Reading a nanobody interface, substitution by substitution

A phenylalanine closes the chain of our target, a putative conserved cation transport regulator from Candidatus Glomeribacter gigasporarum. The starting nanobody surrounds that ring with framework and loop residues, while its CDR3 lies along the target's helices. Every structure and verdict here comes from computation, with nothing measured in a laboratory.

Target: MPYQNLEELPDSIKKHLPAHAQHIYKAAFNQAWDEYQDAARRRDDASREETAHKVAWSAVKNQYEKNNETGQWKSKKSF

Starting nanobody: QVQLQESGGGLVQAGGSLRLSCAASGNLSSFNNMGWYRQAPGKEREFVAGIQSDGSTVYADSVKGRFTISRDNAKNTVYLQMNSLKPEDTAVYYCAVRLLRLGRGATVTTYWGQGTQVTVSS

Computed backbone of the complex, before any changes:
């Protein structure tokens, strides 16, 4: 199910990602959700949703990194 | 395609200041990071400073407190204010844009400018 705003994002995402990373997550999730519509026709929505979450995390990880001690995400120090 | 145009380089005495500009044109998404790298003769290109579209910044330790990166999102332009310049800051400075491409499998493409020479004399 595509997200209309940041408030609709999963609590774990809202809790651990700064606002800009949440915007990246939302945009990447929604685009992947649309792109996998046909590929998910023979599968349940959990497979489509799981794929969209994986793409969204990949997009976030391109620019953000996790602090393993706090679980909080921050922008990468290198470009 | 994204095209980058640097300006503001030149010759300056130690302790002086310069301001570099880089204008980006083309199809830029809202999810781009802009930054500066530099390369001195005989050395590897090294990171100097970066700024995300939300204004978050990161600096190499060697320039912290002396250099300030900023951007104007309306103009798609990134600036590097360089103060208290030292001879070791002498290098070709390259503008870089990292564009996050959304789609099947998110990817990042890096675009580079042609570089602008900064020379700091003692």
């Amino acid at each position: 199910m595509p997200y209309q705003n940041l408030e609709e994002l999963p609590d774990s995402i809202k809790k651990h990602l700064p606002a800009h990373a949440q915007h990246i997550y939302k945009a990447a999730f929604n685009q992947a959700w649309d792109e996998y519509q046909d590929a998910a026709r023979r599968r349940d929505d959990a497979s489509r949703e799981e794929t969209a979450h994986k793409v969204a995390w990949s997009a976030v990880k391109n620019q953000y990194e996790k602090n393993n001690e706090t679980g909080q995400w921050k922008s990468k120090k290198s470009f | 395609q994204v095209q980058l145009q640097e300006s503001g380089g030149g010759l300056v005495q130690a302790g002086g200041s310069l301001r570099l500009s880089c204008a980006a044109s083309g199809n830029l998404s809202s999810f781009n990071n802009m930054g500066w790298y530099r390369q001195a003769p005989g050395k590897e290109r090294e990171f100097v400073a970066g700024i995300q579209s939300d204004g978050s910044t990161v600096y190499a330790d060697s320039v912290k407190g002396r250099f300030t990166i900023s951007r104007d999102n309306a103009k798609n332009t990134v600036y590097l204010q360089m103060n208290s310049l030292k001879p070791e800051d002498t290098a070709v400075y390259y503008c870089a844009v990292r564009l996050l491409r959304l789609g099947r499998g998110a990817t990042v493409t890096t675009y580079w400018g042609q570089g602008t020479q900064v020379t700091v004399s003692s």

Numbering is sequential along each chain, rather than by an antibody scheme. Substitutions are always in the binder, and each mutant is built from and compared with the working design, the best so far.

Q: Is D54Y+R98Q tolerated without loss of affinity?

A: No, predicted affinity falls. The binder's Asp54 in CDR2 rests against target His20, and its Arg98 in CDR3 against target Phe79. The mutant cannot be placed reliably, and neither substitution can be blamed alone.

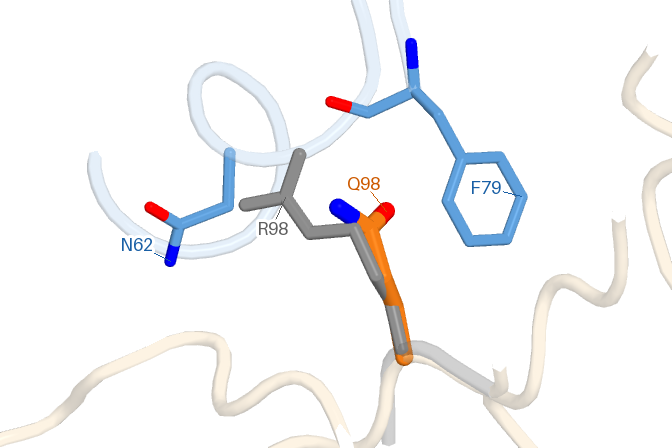
R98Q overlaid on the earlier pose near target Asn62 and Phe79, with the old side chain gray, the new orange and target residues blue. These views use one predicted model apiece and draw its polar contacts as dashes; the text counts only contacts that most of the models share.

Q: Is F31I+T107I a help, a hindrance, or neither?

A: A hindrance, by prediction. In CDR1, Phe31 covers target His23, Ile24 and Ala27, while CDR3's Thr107 only grazes target Asn62. Isoleucine may not replace the broad ring, but the mutant's placement is too uncertain to tell.

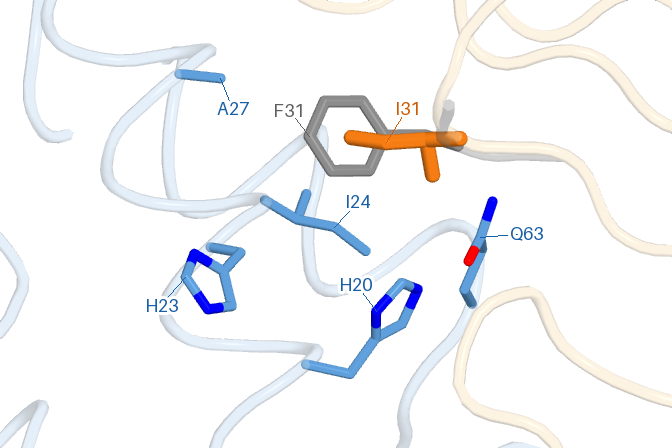
F31I overlaid on the earlier pose near target His23, Ile24 and Ala27.

Q: Does Q52R+S56G+G105V disrupt association with the target?

A: No, predicted association is greatly promoted, and this becomes the working design. In CDR2, Gln52 hydrogen-bonds to target Tyr64 and Ser75; arginine keeps the Ser75 bond and reaches target Phe79, plausibly helped by its length. Gly56 gives up a faint contact with Ser75, and Val105 still only brushes target Val55. The three share the credit.

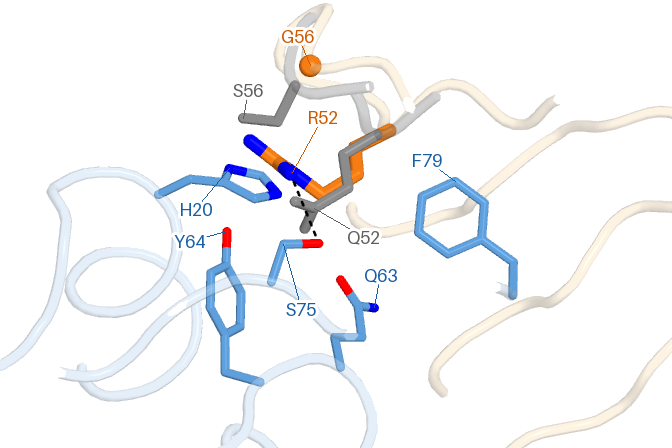
Q52R and S56G with target Tyr64, Ser75 and Phe79.

Q: If the binder carried N33S+G50T+L102N, would binding get stronger?

A: No, it is predicted to weaken sharply, with no dependable binding geometry. The binder's Asn33 and, marginally, Gly50 border target Phe79, while its Leu102 lies on target Ala27, Ala28 and Gln31. Polar asparagine may suit that largely nonpolar patch poorly, though it is not tested alone.

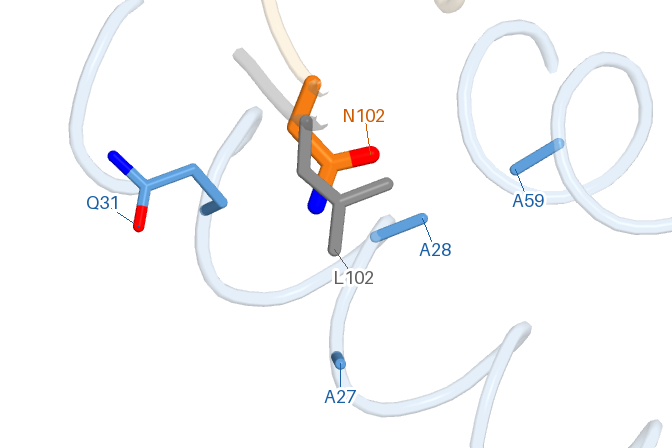
L102N overlaid on the earlier pose near target Ala27, Ala28 and Gln31.

Q: Does affinity survive R104Y?

A: No, computed affinity drops. CDR3's Arg104 lies against target Glu35 and Tyr36. Tyrosine keeps Tyr36 but trades Glu35 for target Arg42, Arg43 and Thr51, and the binder's Leu102 leaves target Ala27. New hydrogen bonds to target Arg43 and Ser58 apparently do not compensate.

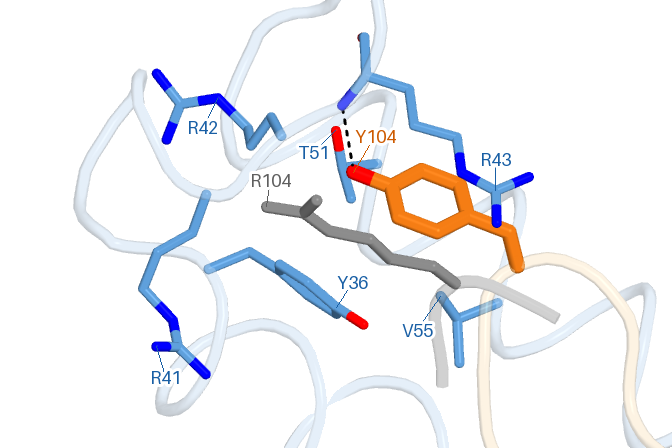
R104Y in the new pose with target Tyr36, Arg42, Arg43 and Thr51.

Q: What is the verdict on G50K+D54Y+L102F?

A: A major hindrance in the prediction, leaving no trustworthy pose. Larger side chains arrive beside target Phe79, His20 and the Ala27 patch, respectively. Crowding is plausible, but its source is unresolved.

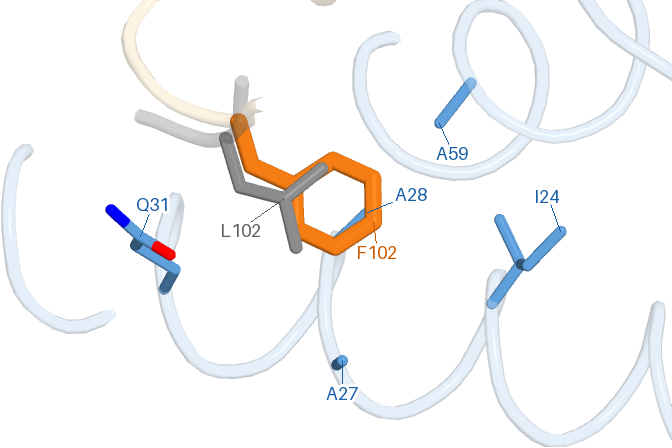
L102F with target Ala27, Ala28 and Gln31.

Q: Does D54G disturb association?

A: Yes, modelled association is badly disrupted. Glycine forms a backbone hydrogen bond to target His20 but has no side chain to lay against it, and the binder's Phe31 loses that histidine too. Aspartate may both support the ring and steady CDR2.

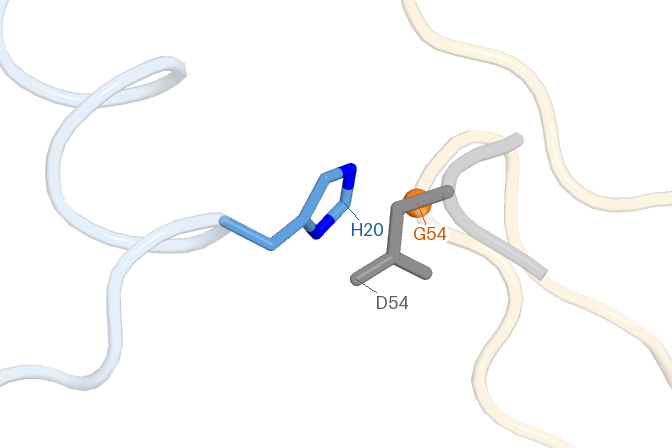
D54G beside target His20.

Q: Would G50I+R52E+D54T strengthen binding?

A: No, binding is expected to weaken greatly. The binder's Ile50 meets target Lys77 and Phe79, its Glu52 bonds to target Tyr64 and Ser75, and its Thr54 stays on target His20. However, the whole binder shifts, and CDR3 loses contact with target Gln31 and Glu35. Attractive local contacts can accompany a poorer overall fit.

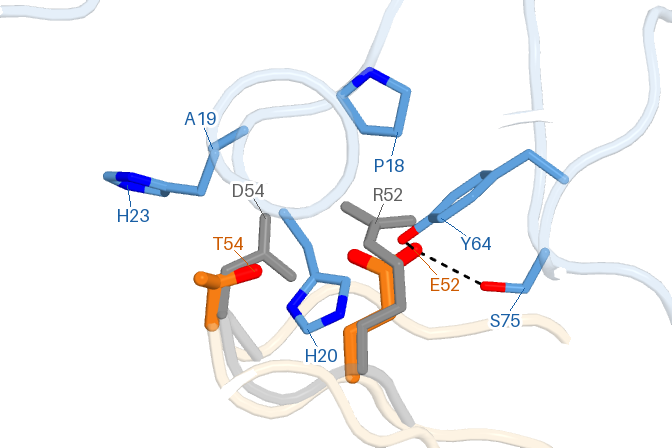
R52E and D54T in the new pose with target His20, Tyr64 and Ser75.

Q: Is F31D+R104S tolerated?

A: No, much of the predicted affinity is lost, and the binder moves. Position 31 leaves the helical patch around target Ile24 for Pro10, Asp11 and Ser12, gaining hydrogen bonds but putting two negative charges close together. The binder's Ser104 bonds through its backbone to target Lys61, abandoning Glu35 and Tyr36.

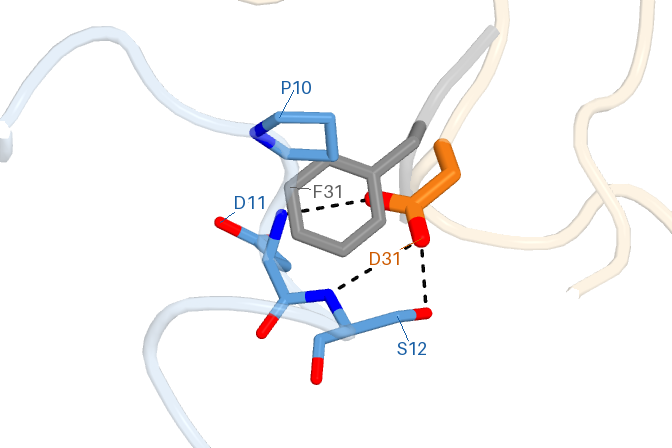
F31D in the new pose with target Pro10, Asp11 and Ser12.

Q: Does R52N+V58Y+G103S help or hinder?

A: Neither, really: predicted binding is about level, and the working design stays. Both the binder's Asn52 and Tyr58 lose target Phe79 but hydrogen-bond to target Ser75, and Asn52 also bonds to Lys76 and Ser78. Ser103, like the glycine, merely skims the target. Polar gains may offset the lost packing.

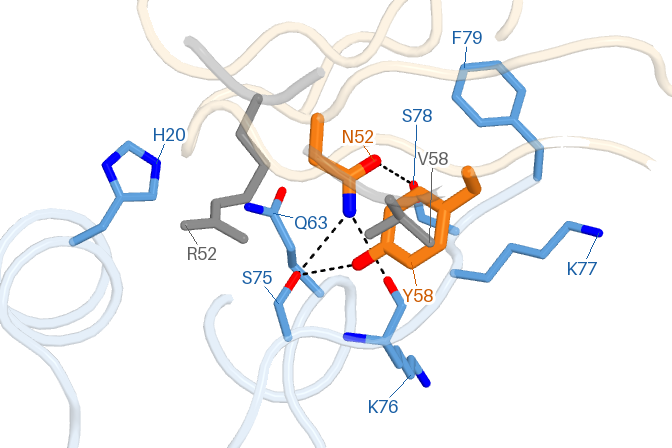
R52N and V58Y with target Ser75, Lys76, Lys77, Ser78 and Phe79.

Q: Does S29T+S53N disrupt association?

A: No, computed association improves, and both substitutions are kept. CDR1 position 29 has no lasting target contact either way. In CDR2, Asn53 turns serine's glancing contact with target His20 into a hydrogen bond, and the binder's Arg52 settles against target His20 and Tyr64. The longer amide is the likelier contributor, though it is not isolated.

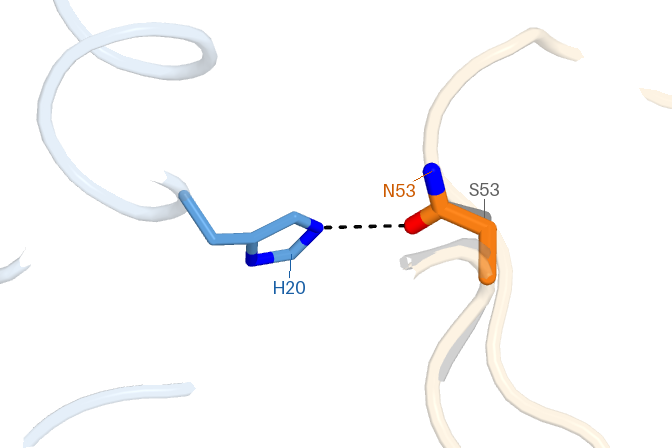
S53N beside target His20.

Q: With R52L, would binding get stronger?

A: No, it is predicted to weaken. Arginine hydrogen-bonds to target Tyr64 and Ser75, whereas leucine has no polar tip and makes only fleeting contacts. This spot seems to favor a side chain that can bond to hydroxyl groups.

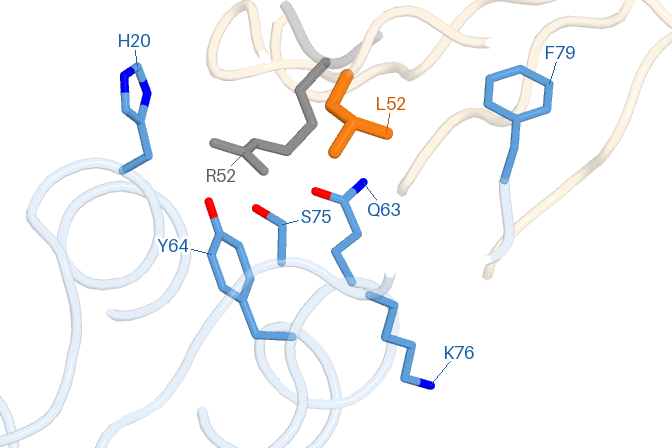
R52L with target His20, Tyr64, Ser75 and Phe79.

Q: Can the binder take L102S without losing affinity?

A: No, predicted affinity falls steeply, and no convincing pose remains. Small, polar serine presumably cannot cover target Ala27, Ala28 and Gln31 as leucine does. This fits the earlier asparagine mutant, while the phenylalanine mutant cautions that hydrophobicity alone may not suffice.

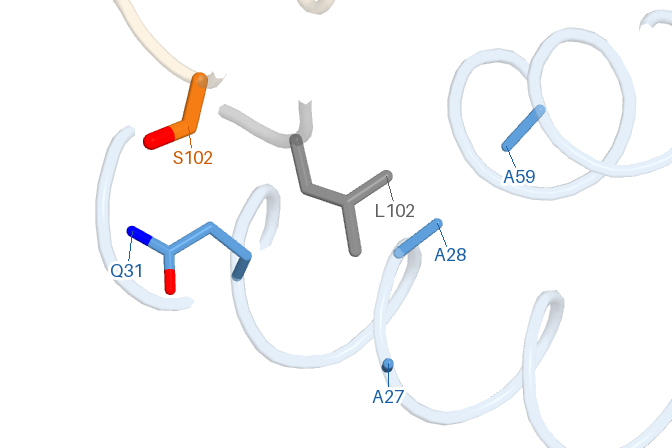
L102S overlaid on the earlier pose near target Ala27, Ala28 and Gln31.

Q: Is N33I a help, a hindrance, or neither?

A: A predicted help, and it joins the working design. In CDR1, isoleucine keeps asparagine's contact with target Phe79 and adds target Gln63. A branched hydrocarbon is probably a better neighbor for the aromatic ring than an amide is.

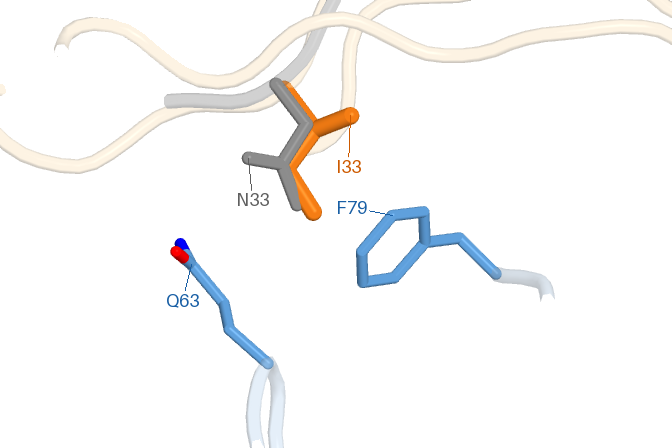
N33I with target Gln63 and Phe79.

Q: Is association disrupted by R104L?

A: Yes, it weakens in the model. Leucine still lies against target Glu35 and Tyr36, but loses arginine's side-chain bond to the Glu35 backbone and the backbone bond to Tyr36. A positive charge may also be welcome beside that glutamate.

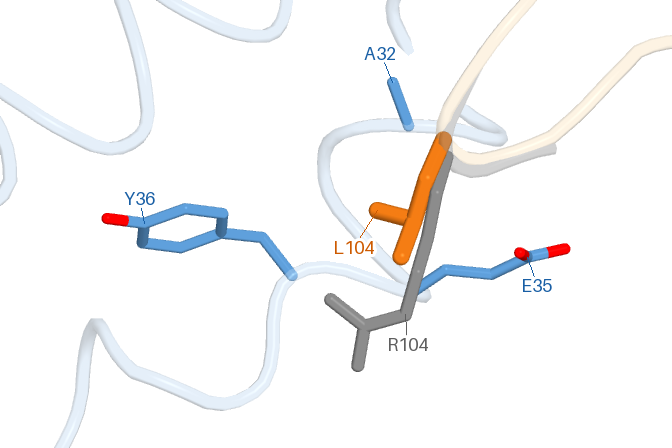
R104L with target Glu35 and Tyr36.

Q: Would G103H+A106W tighten binding?

A: No, predicted binding is far weaker. The binder's His103 hardly engages the target, while its Trp106 extends alanine's contact with target Ala59 to Ser58 and Asn62. Meanwhile its Arg104 loses its packing against target Glu35 and Tyr36, suggesting that the added bulk displaces CDR3.

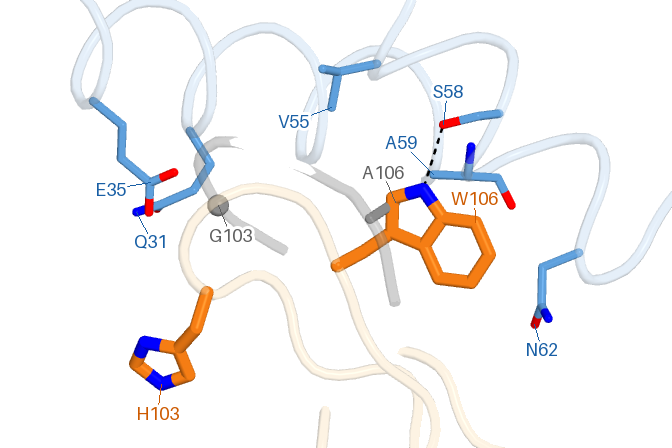
G103H and A106W with target Glu35, Ser58, Ala59 and Asn62.

Q: Is affinity preserved with N32T+D54S?

A: No, the computed loss is large. Position 32 in CDR1 gives up a slight contact with target Gln63, and Ser54 scarcely reaches target His20. The bonds from binder Asn53 to target His20 and binder Arg52 to target Tyr64 also vanish, consistent with Asp54 organizing its neighbors.

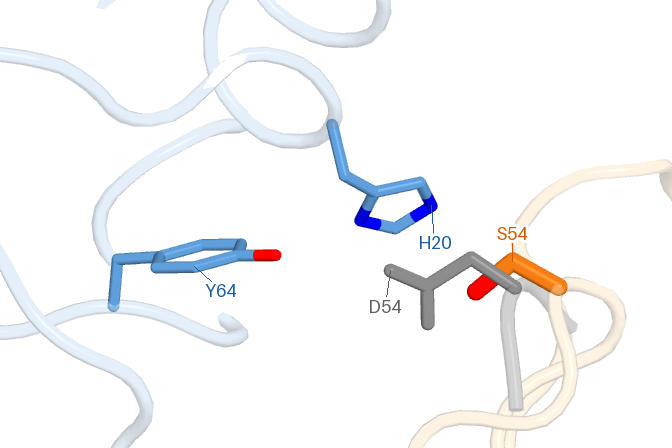
D54S with target His20 and Tyr64.

Q: And the verdict on R52Q?

A: A severe predicted hindrance. Arginine spans target His20, Gln63, Tyr64 and Ser75, and restoring the original glutamine leaves the pose uncertain. This supports a role for Arg52 in the earlier gain. Yet glutamine bonded here in the starting design, so its effect seems to depend on the other substitutions.

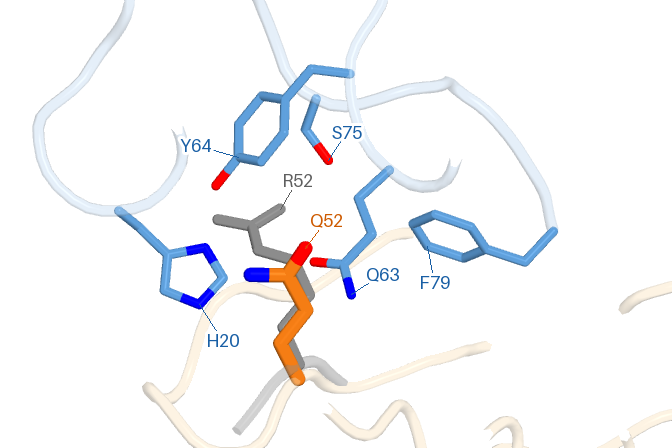
R52Q overlaid on the earlier pose near target His20, Gln63, Tyr64 and Ser75.

The best design overall carries S29T+N33I+Q52R+S53N+S56G+G105V. Its modelled interface is confident, and its predicted binding is far better than at the start.

Final nanobody: QVQLQESGGGLVQAGGSLRLSCAASGNLTSFNIMGWYRQAPGKEREFVAGIRNDGGTVYADSVKGRFTISRDNAKNTVYLQMNSLKPEDTAVYYCAVRLLRLGRVATVTTYWGQGTQVTVSS

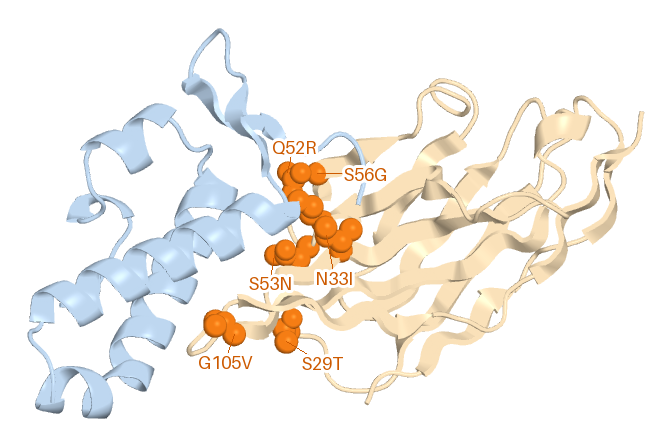
The whole final complex, with the target pale blue, the binder pale orange and side chains that differ from the start as orange spheres.

So what does this target want? Around its Phe79, the predictions favor hydrophobic Ile33, alongside the binder's Tyr37, Phe47, Val58 and Arg98. At target His20, Tyr64 and Ser75, they favor a polar CDR2: long, hydrogen-bonding Arg52, with Asn53 and Asp54 against the histidine. Asparagine at 52 holds level only in a combination. Along the target's helices, they favor leucine at binder position 102 over Ala27 and Ala28, arginine at 104 beside Glu35 and Tyr36, and, on less direct evidence, aromatic Phe31 over Ile24.

The predictions disfavor shrinking binder Asp54 or Leu102, and making position 52 or 104 purely hydrophobic. Added bulk at 50, 103 or 106 also looks risky, though it appears only in combinations. New contacts seem worth having chiefly when the existing ones stay in place.